Worked trials on a small helical binder for a Muribaculaceae heavy metal sensor

The target is a periplasmic heavy metal sensor from Muribaculaceae, possibly one domain of the full protein.

Target sequence: MLAITATSIAGATDKGQRAKWFEEMRRYKSEYIAERLKLDDKQKAEFTPVYEQMDIEIGRLNHEMRQLERNIRKNGESVTETEYEKAAEAQFEMRAKEASIERTYFPKFKKILTPQQLYELKNAERDFNRNLMDKHRRIRGNKH

Starting binder sequence: MVFVDYEEMFEVFVLVAKKNISSPADAFLAFEDYVLEHYPEITDEEDFDNVMRFGVFIVEVAERRQKEEENE

The structures here are computer predictions, and every verdict on binding is calculated from them rather than measured.

Do the swaps F3W, L29F and E60N together make this binder a better binder? In the parent sequence, here the starting binder, F3 sits in the N-terminal loop against target residues M65, R66, E69, Q91 and M94, and its backbone hydrogen-bonds to E69. L29, in the second helix, rests on target I139 and K143. E60, in the third helix, touches target Y28 and K135, with a hydrogen bond to the first and a salt bridge to the second.

Result: No, it is predicted to be about the same, and the parent sequence stays. W3 gains a hydrogen bond to target E69 but no longer reaches R66 or Q91. F29 adds contact with R140, while N60 replaces the salt bridge to K135 with a hydrogen bond. Gains and losses may roughly cancel.

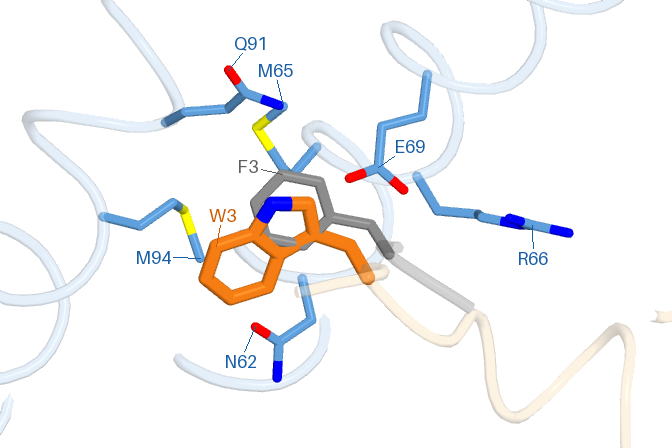
Close-up of F3W, with the old side chain in gray, the new one in orange and target residues including M65, E69 and M94 in blue. Only one of the repeated predictions is pictured each time, with dashes for its possible hydrogen bonds; only those that persist from model to model count as bonds in the text.

Is it correct to say that the D49L plus R65Q variant outperforms the parent sequence in binding the target? Both positions are in the binder's third helix. D49 only grazes target M133. R65 lies against target W21 and forms a salt bridge with target E24.

Result: Incorrect; predicted performance is on par, and neither swap is kept. L49 still only grazes M133. Q65 stays against W21 and trades the salt bridge to E24 for a hydrogen bond. Glutamine is polar but uncharged, so it probably keeps part of what arginine offered the acidic E24.

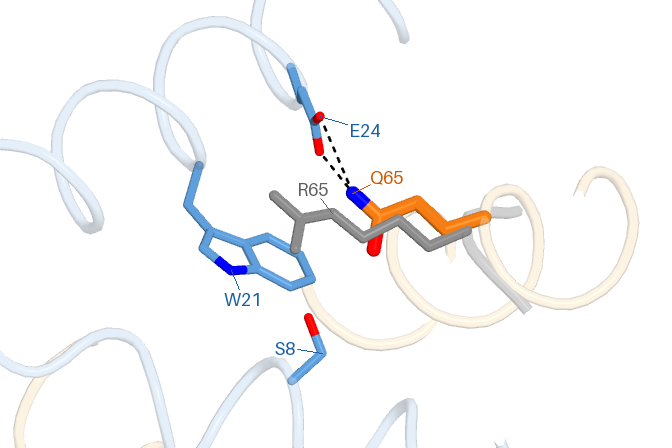
Close-up of R65Q, with target residues S8, W21 and E24.

What happens to binding in the Y6P plus R53I plus F57Q variant? Y6, in the binder's first helix, makes slight contact with target F22. R53 and F57 are in the third helix: R53 lies over target N129, L132 and M133, and F57 is set among target M25, Y28, F128 and L132.

Result: It is predicted to stay put, so the parent sequence is unchanged. P6 touches F22 more firmly, and I53 holds all three of arginine's contacts. Q57 loses Y28 but hydrogen-bonds to the backbone of M25. Elsewhere, the salt bridge from binder D5 to target R70 disappears. The contacts shift in both directions, which fits a level result without proving its cause.

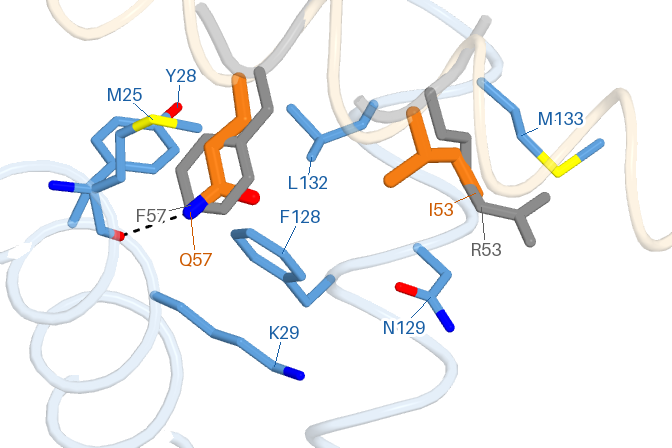
Close-up of F57Q and R53I, with target residues including M25, Y28, F128, L132 and M133.

Tell me whether the A25E plus E60L variant gains or loses affinity for the target. A25, in the binder's second helix, touches target I139. E60 has the contacts described earlier: a hydrogen bond to target Y28 and a salt bridge to target K135.

Result: It is predicted to gain affinity, and both swaps are carried forward. E25 keeps I139 and adds a salt bridge to K135, while L60 still rests on Y28 and K135 without any polar bond. One inference is that the new glutamate makes up for the charge pairing lost at 60, while leucine suits the greasy side of that spot. The two swaps came together, so neither can claim the gain.

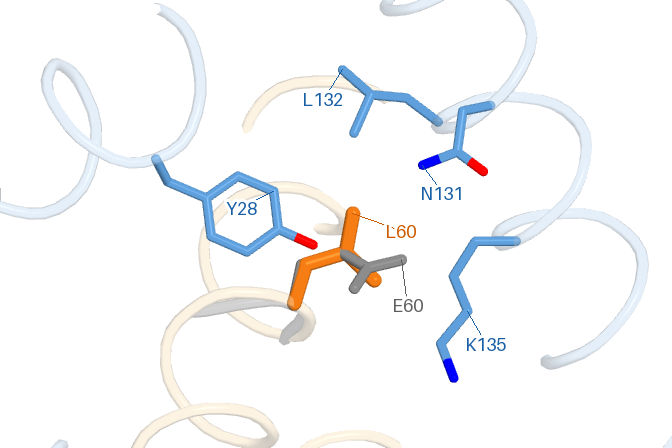
Close-up of E60L, with target residues Y28, N131, L132 and K135.

Do the swaps D5T, E7R and V61L make the new parent sequence a better binder? D5, in the binder's N-terminal loop, has a salt bridge with target R70. E7, in the first helix, lies against target F22. V61, in the third helix, fits among target W21, E24, M25 and Y28.

Result: No, a worse one by prediction, and all three swaps are dropped. T5 touches R66 but has no charge to offer R70. R7 comes close to target R18, placing two positive charges near each other. L61 keeps all of valine's contacts. The charge changes are the more visible problem, though the trial cannot separate them from V61L.

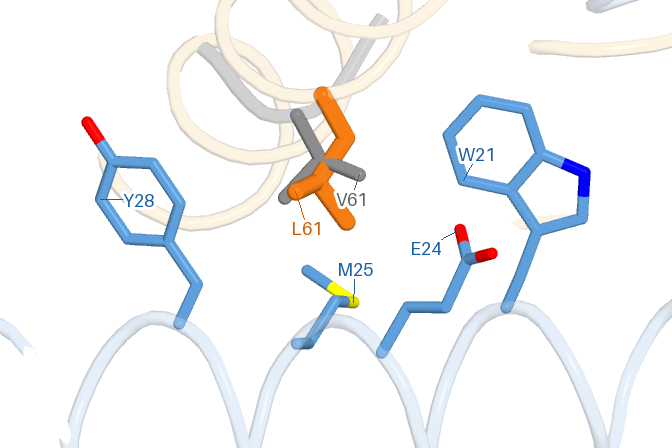
Close-up of V61L, with target residues W21, E24, M25 and Y28.

Is it correct to say that the E32M plus F54H variant outperforms the parent sequence? E32, in the binder's second helix, forms a salt bridge with target R140. F54, in the third helix, rests on target F22 and M25.

Result: Incorrect; it is predicted to underperform, and the parent sequence stands. M32 has no lasting contact with the target, and H54 retains only a faint touch on M25. Methionine cannot pair with a charged arginine, and histidine is smaller and more polar than phenylalanine. Either loss could explain the drop, or both together.

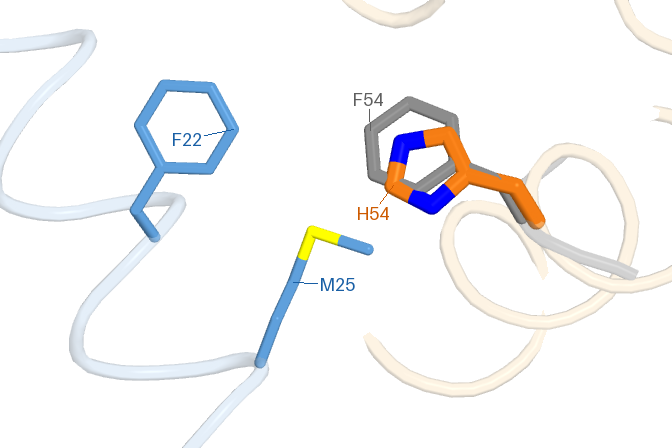
Close-up of F54H, with target residues F22 and M25.

What happens to binding in the E32Y plus R53H variant? E32 again starts with its salt bridge to target R140. R53, in the binder's third helix, here lies against target L132 and M133.

Result: It is expected to hold level, and neither swap is adopted. Y32 stays on R140 and gives it a hydrogen bond in place of the salt bridge. H53 keeps both of arginine's contacts. Tyrosine, unlike methionine, still offers R140 a polar partner, which may be why this change at 32 is better tolerated, although each came with a different companion swap.

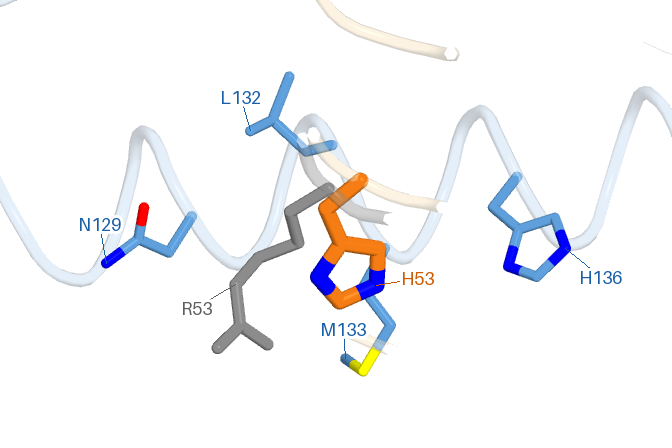
Close-up of R53H, with target residues N129, L132, M133 and H136.

Tell me whether the V2F plus N20S plus F57L variant gains or loses affinity. V2, in the binder's N-terminal loop, makes only slight contact with target E69. N20, in the loop after the first helix, has no lasting contact with the target. F57, in the third helix, touches target M25, Y28, F128 and L132.

Result: It is predicted to gain affinity, and all three swaps join the parent sequence. F2 now rests on R66, S20 still has no lasting contact, and L57 keeps only M25 and Y28. Nearby, binder D5 reaches target H63, binder Y6 settles on F22, and binder E32 adds a hydrogen bond to H136. The larger F2 may help anchor the loop, but the gain belongs to the set.

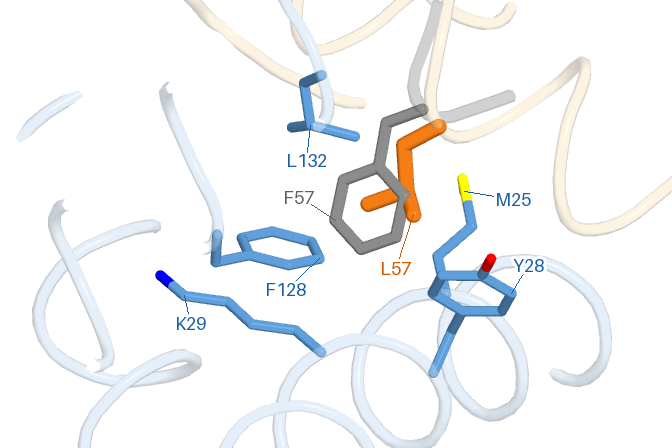
Close-up of F57L, with target residues M25, Y28, K29, F128 and L132.

Do the swaps F3V and E25F make the parent sequence a better binder? In this parent, loop residue F3 touches target N62, M65, R66 and M94. E25, in the binder's second helix, pairs with target K135 and rests on I139.

Result: No, it is predicted to be no different, so F3 and E25 remain. V3 keeps only N62 and M65, as expected of a smaller side chain. F25 stays on I139 but gives up the salt bridge. Binder E8 also loses its salt bridge to R70. The level outcome suggests that the E25 to K135 pairing is not essential, though contacts alone do not explain why so many losses cost so little.

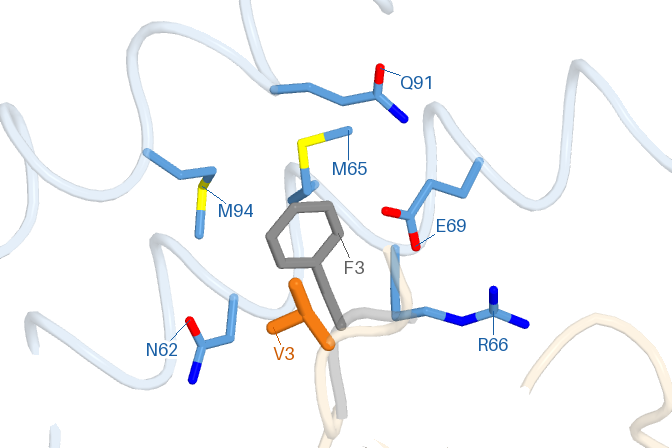
Close-up of F3V, with target residues including N62, M65, R66 and M94.

Is it correct to say that the F3K plus E11D variant outperforms the parent sequence? F3 starts from the same four target contacts, N62, M65, R66 and M94. E11, in the binder's first helix, has a salt bridge with target R18.

Result: Incorrect; predicted performance is on par, and the parent sequence is kept. K3 holds N62, M65 and M94 but leaves R66, which carries the same positive charge. D11 preserves the salt bridge to R18, as its matching negative charge allows. Binder M1 gains contact with M65 and M94, while binder Y6 loses F22.

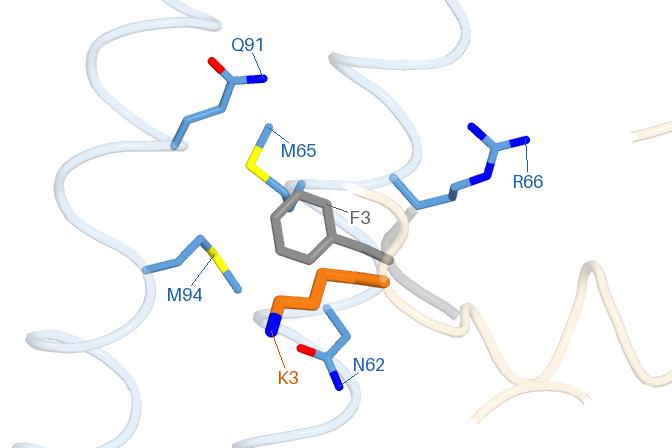
Close-up of F3K, with target residues N62, M65, R66, Q91 and M94.

What happens to binding in the E7D plus E70G variant? E7, in the binder's first helix, lies against target F22. E70, near the end of the third helix, touches target M1.

Result: It is predicted to stay about where it was, and neither swap is retained. D7 leaves F22 and forms a salt bridge with target R18. G70, having no side chain, loses its hold on M1. The new charge pairing may offset the lost contacts.

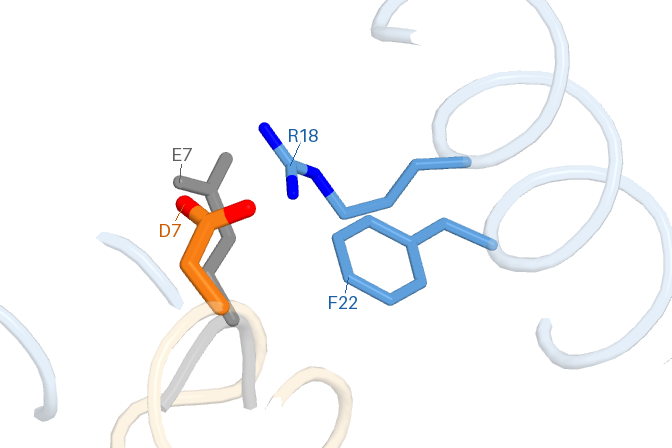
Close-up of E7D, with target residues R18 and F22.

Tell me whether the F3I plus I58V variant gains or loses affinity. F3 again touches target N62, M65, R66 and M94 from the loop. I58, in the binder's third helix, makes only light contact with target W21 and M25.

Result: Neither; predicted affinity is unchanged, and the parent sequence stays. I3 keeps three of the four contacts, losing R66. V58 sits more firmly on I9 and M25. Elsewhere, binder E11 loses its salt bridge to R18 and binder E32 its hydrogen bond to H136. Both swaps exchange one greasy side chain for another, which probably limits their effect.

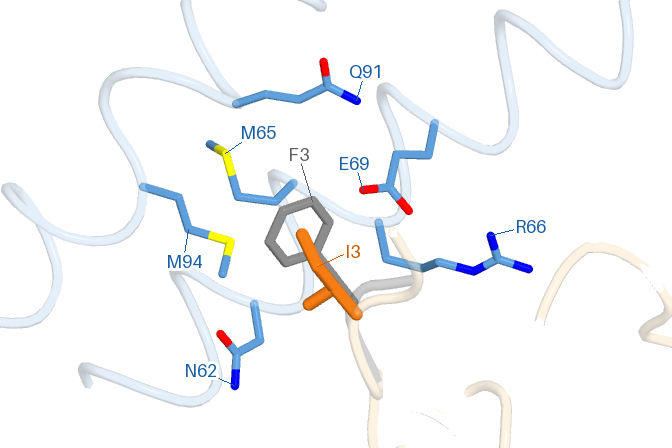
Close-up of F3I beside I58V's partner site, with target residues including N62, M65, R66 and M94.

Do the swaps I21P, S22G and R53M make a better binder? I21 and S22 are in the loop before the binder's second helix, where I21 brushes target A6 and S22 brushes L2 and A6. R53, in the third helix, lies over target N129, L132 and M133.

Result: No, the prediction shows no real difference, and all three positions revert. P21 and G22 still make only slight contacts, and M53 covers the same three target residues as arginine. With so little contact in the loop, there was probably little to lose there.

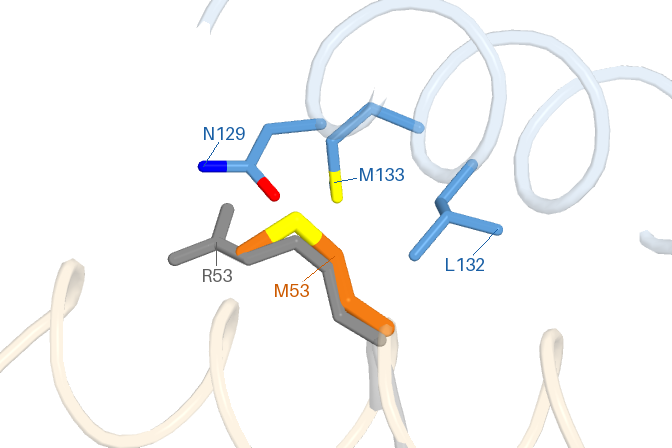
Close-up of R53M, with target residues N129, L132 and M133.

Is it correct to say that the S22Y plus P24T variant outperforms the parent sequence? S22 makes its faint contacts with target L2 and A6. P24, at the start of the binder's second helix, rests on target T5.

Result: Incorrect; the two are predicted to be on par, and the swaps are not kept. Y22 lightly touches I4, T5 and A6. T24 rests on I4, its side chain hydrogen-bonds to the backbone of I4 and T5, and its own backbone bonds to that of I4. The contacts do not explain why these added bonds bring no predicted gain.

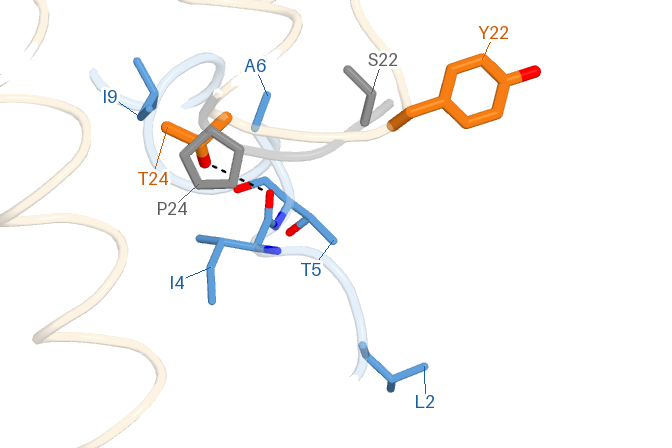
Close-up of P24T and S22Y, with target residues L2, I4, T5, A6 and I9.

What happens to binding in the F3I plus I21P plus V56I variant? F3 and I21 begin with the contacts already described, four target residues for F3 and a brush with A6 for I21. V56, in the binder's third helix, touches target L132, K135 and H136.

Result: It is predicted to remain level, so the parent sequence holds. I3 keeps all four of phenylalanine's contacts this time, P21 shifts its light touch to M1 and L2, and I56 matches valine's contacts exactly. Swapping one greasy side chain for a similar one plausibly changes little.

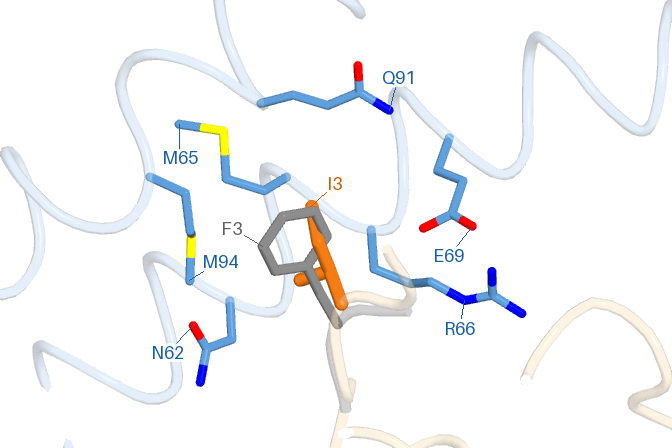
Close-up of F3I in this variant, with target residues including N62, M65, R66 and M94.

Tell me whether the L60W plus A62I plus E69D variant gains or loses affinity. All three positions are in the binder's third helix. L60 rests on target Y28 and K135, A62 sits against I9 and W21, and E69 grazes I4.

Result: It is predicted to lose affinity, and the parent sequence is unchanged. W60 spreads over Y28, F128, N131, L132 and K135, and I62 keeps its two contacts, while D69 loses its touch on I4. Binder Y6, V14 and A17 each lose a first-helix contact with the target. The bulkier side chains may disturb the fit, but the trial does not show which swap is responsible.

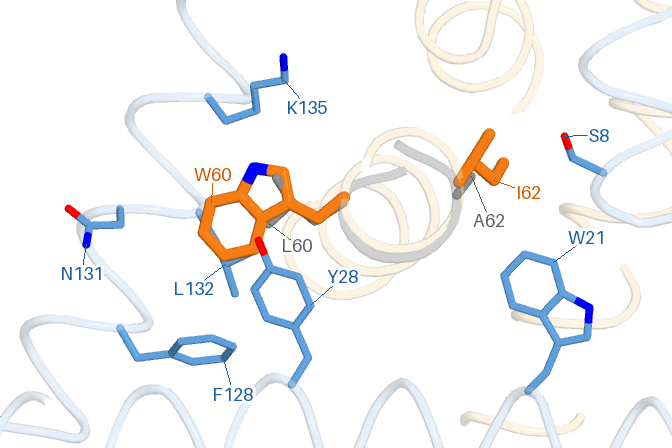
Close-up of L60W and A62I, with target residues including W21, Y28, F128, L132 and K135.

The overall best is therefore the parent sequence carrying V2F, N20S, A25E, F57L and E60L. It is predicted to bind far better than the starting binder.

Final binder sequence: MFFVDYEEMFEVFVLVAKKSISSPEDAFLAFEDYVLEHYPEITDEEDFDNVMRFGVLIVLVAERRQKEEENE

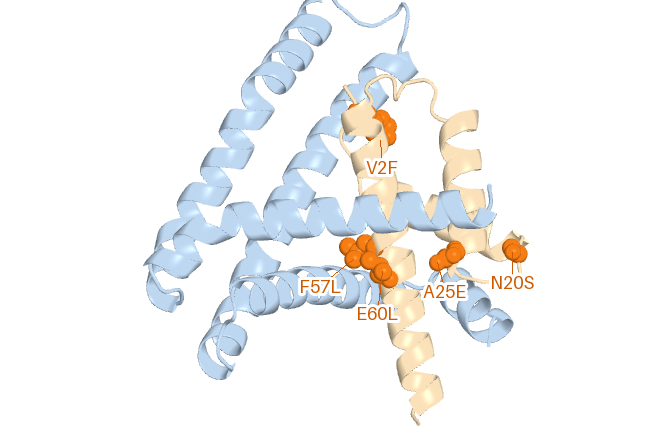
The whole final complex, with the target in pale blue, the binder in pale orange and the side chains that differ from the start shown as orange spheres.

What do the predictions favor in a binder for this target? The third helix carries much of the interface. Binder positions 54, 57, 60 and 61 meet target F22, M25, Y28 and their neighbors, and favor greasy side chains of moderate size. Leucine at 57 and 60 appears in the improved sets, whereas tryptophan at 60 and histidine at 54 appear in sets that fell. Around this core, the target is rich in positive charge. Acidic binder residues at 5, 8, 11, 25, 32 and 63 can pair with R18, H63, R66, R70, K135 or R140, while R65 answers the acidic E24. Position 32 seems to need a polar partner for R140, since tyrosine held level and methionine came with a loss. It looks wise to avoid a positive charge at 7, close to R18, though that swap was never tested alone. Positions 3 and 53 tolerate varied side chains, so they are less promising places to seek large gains.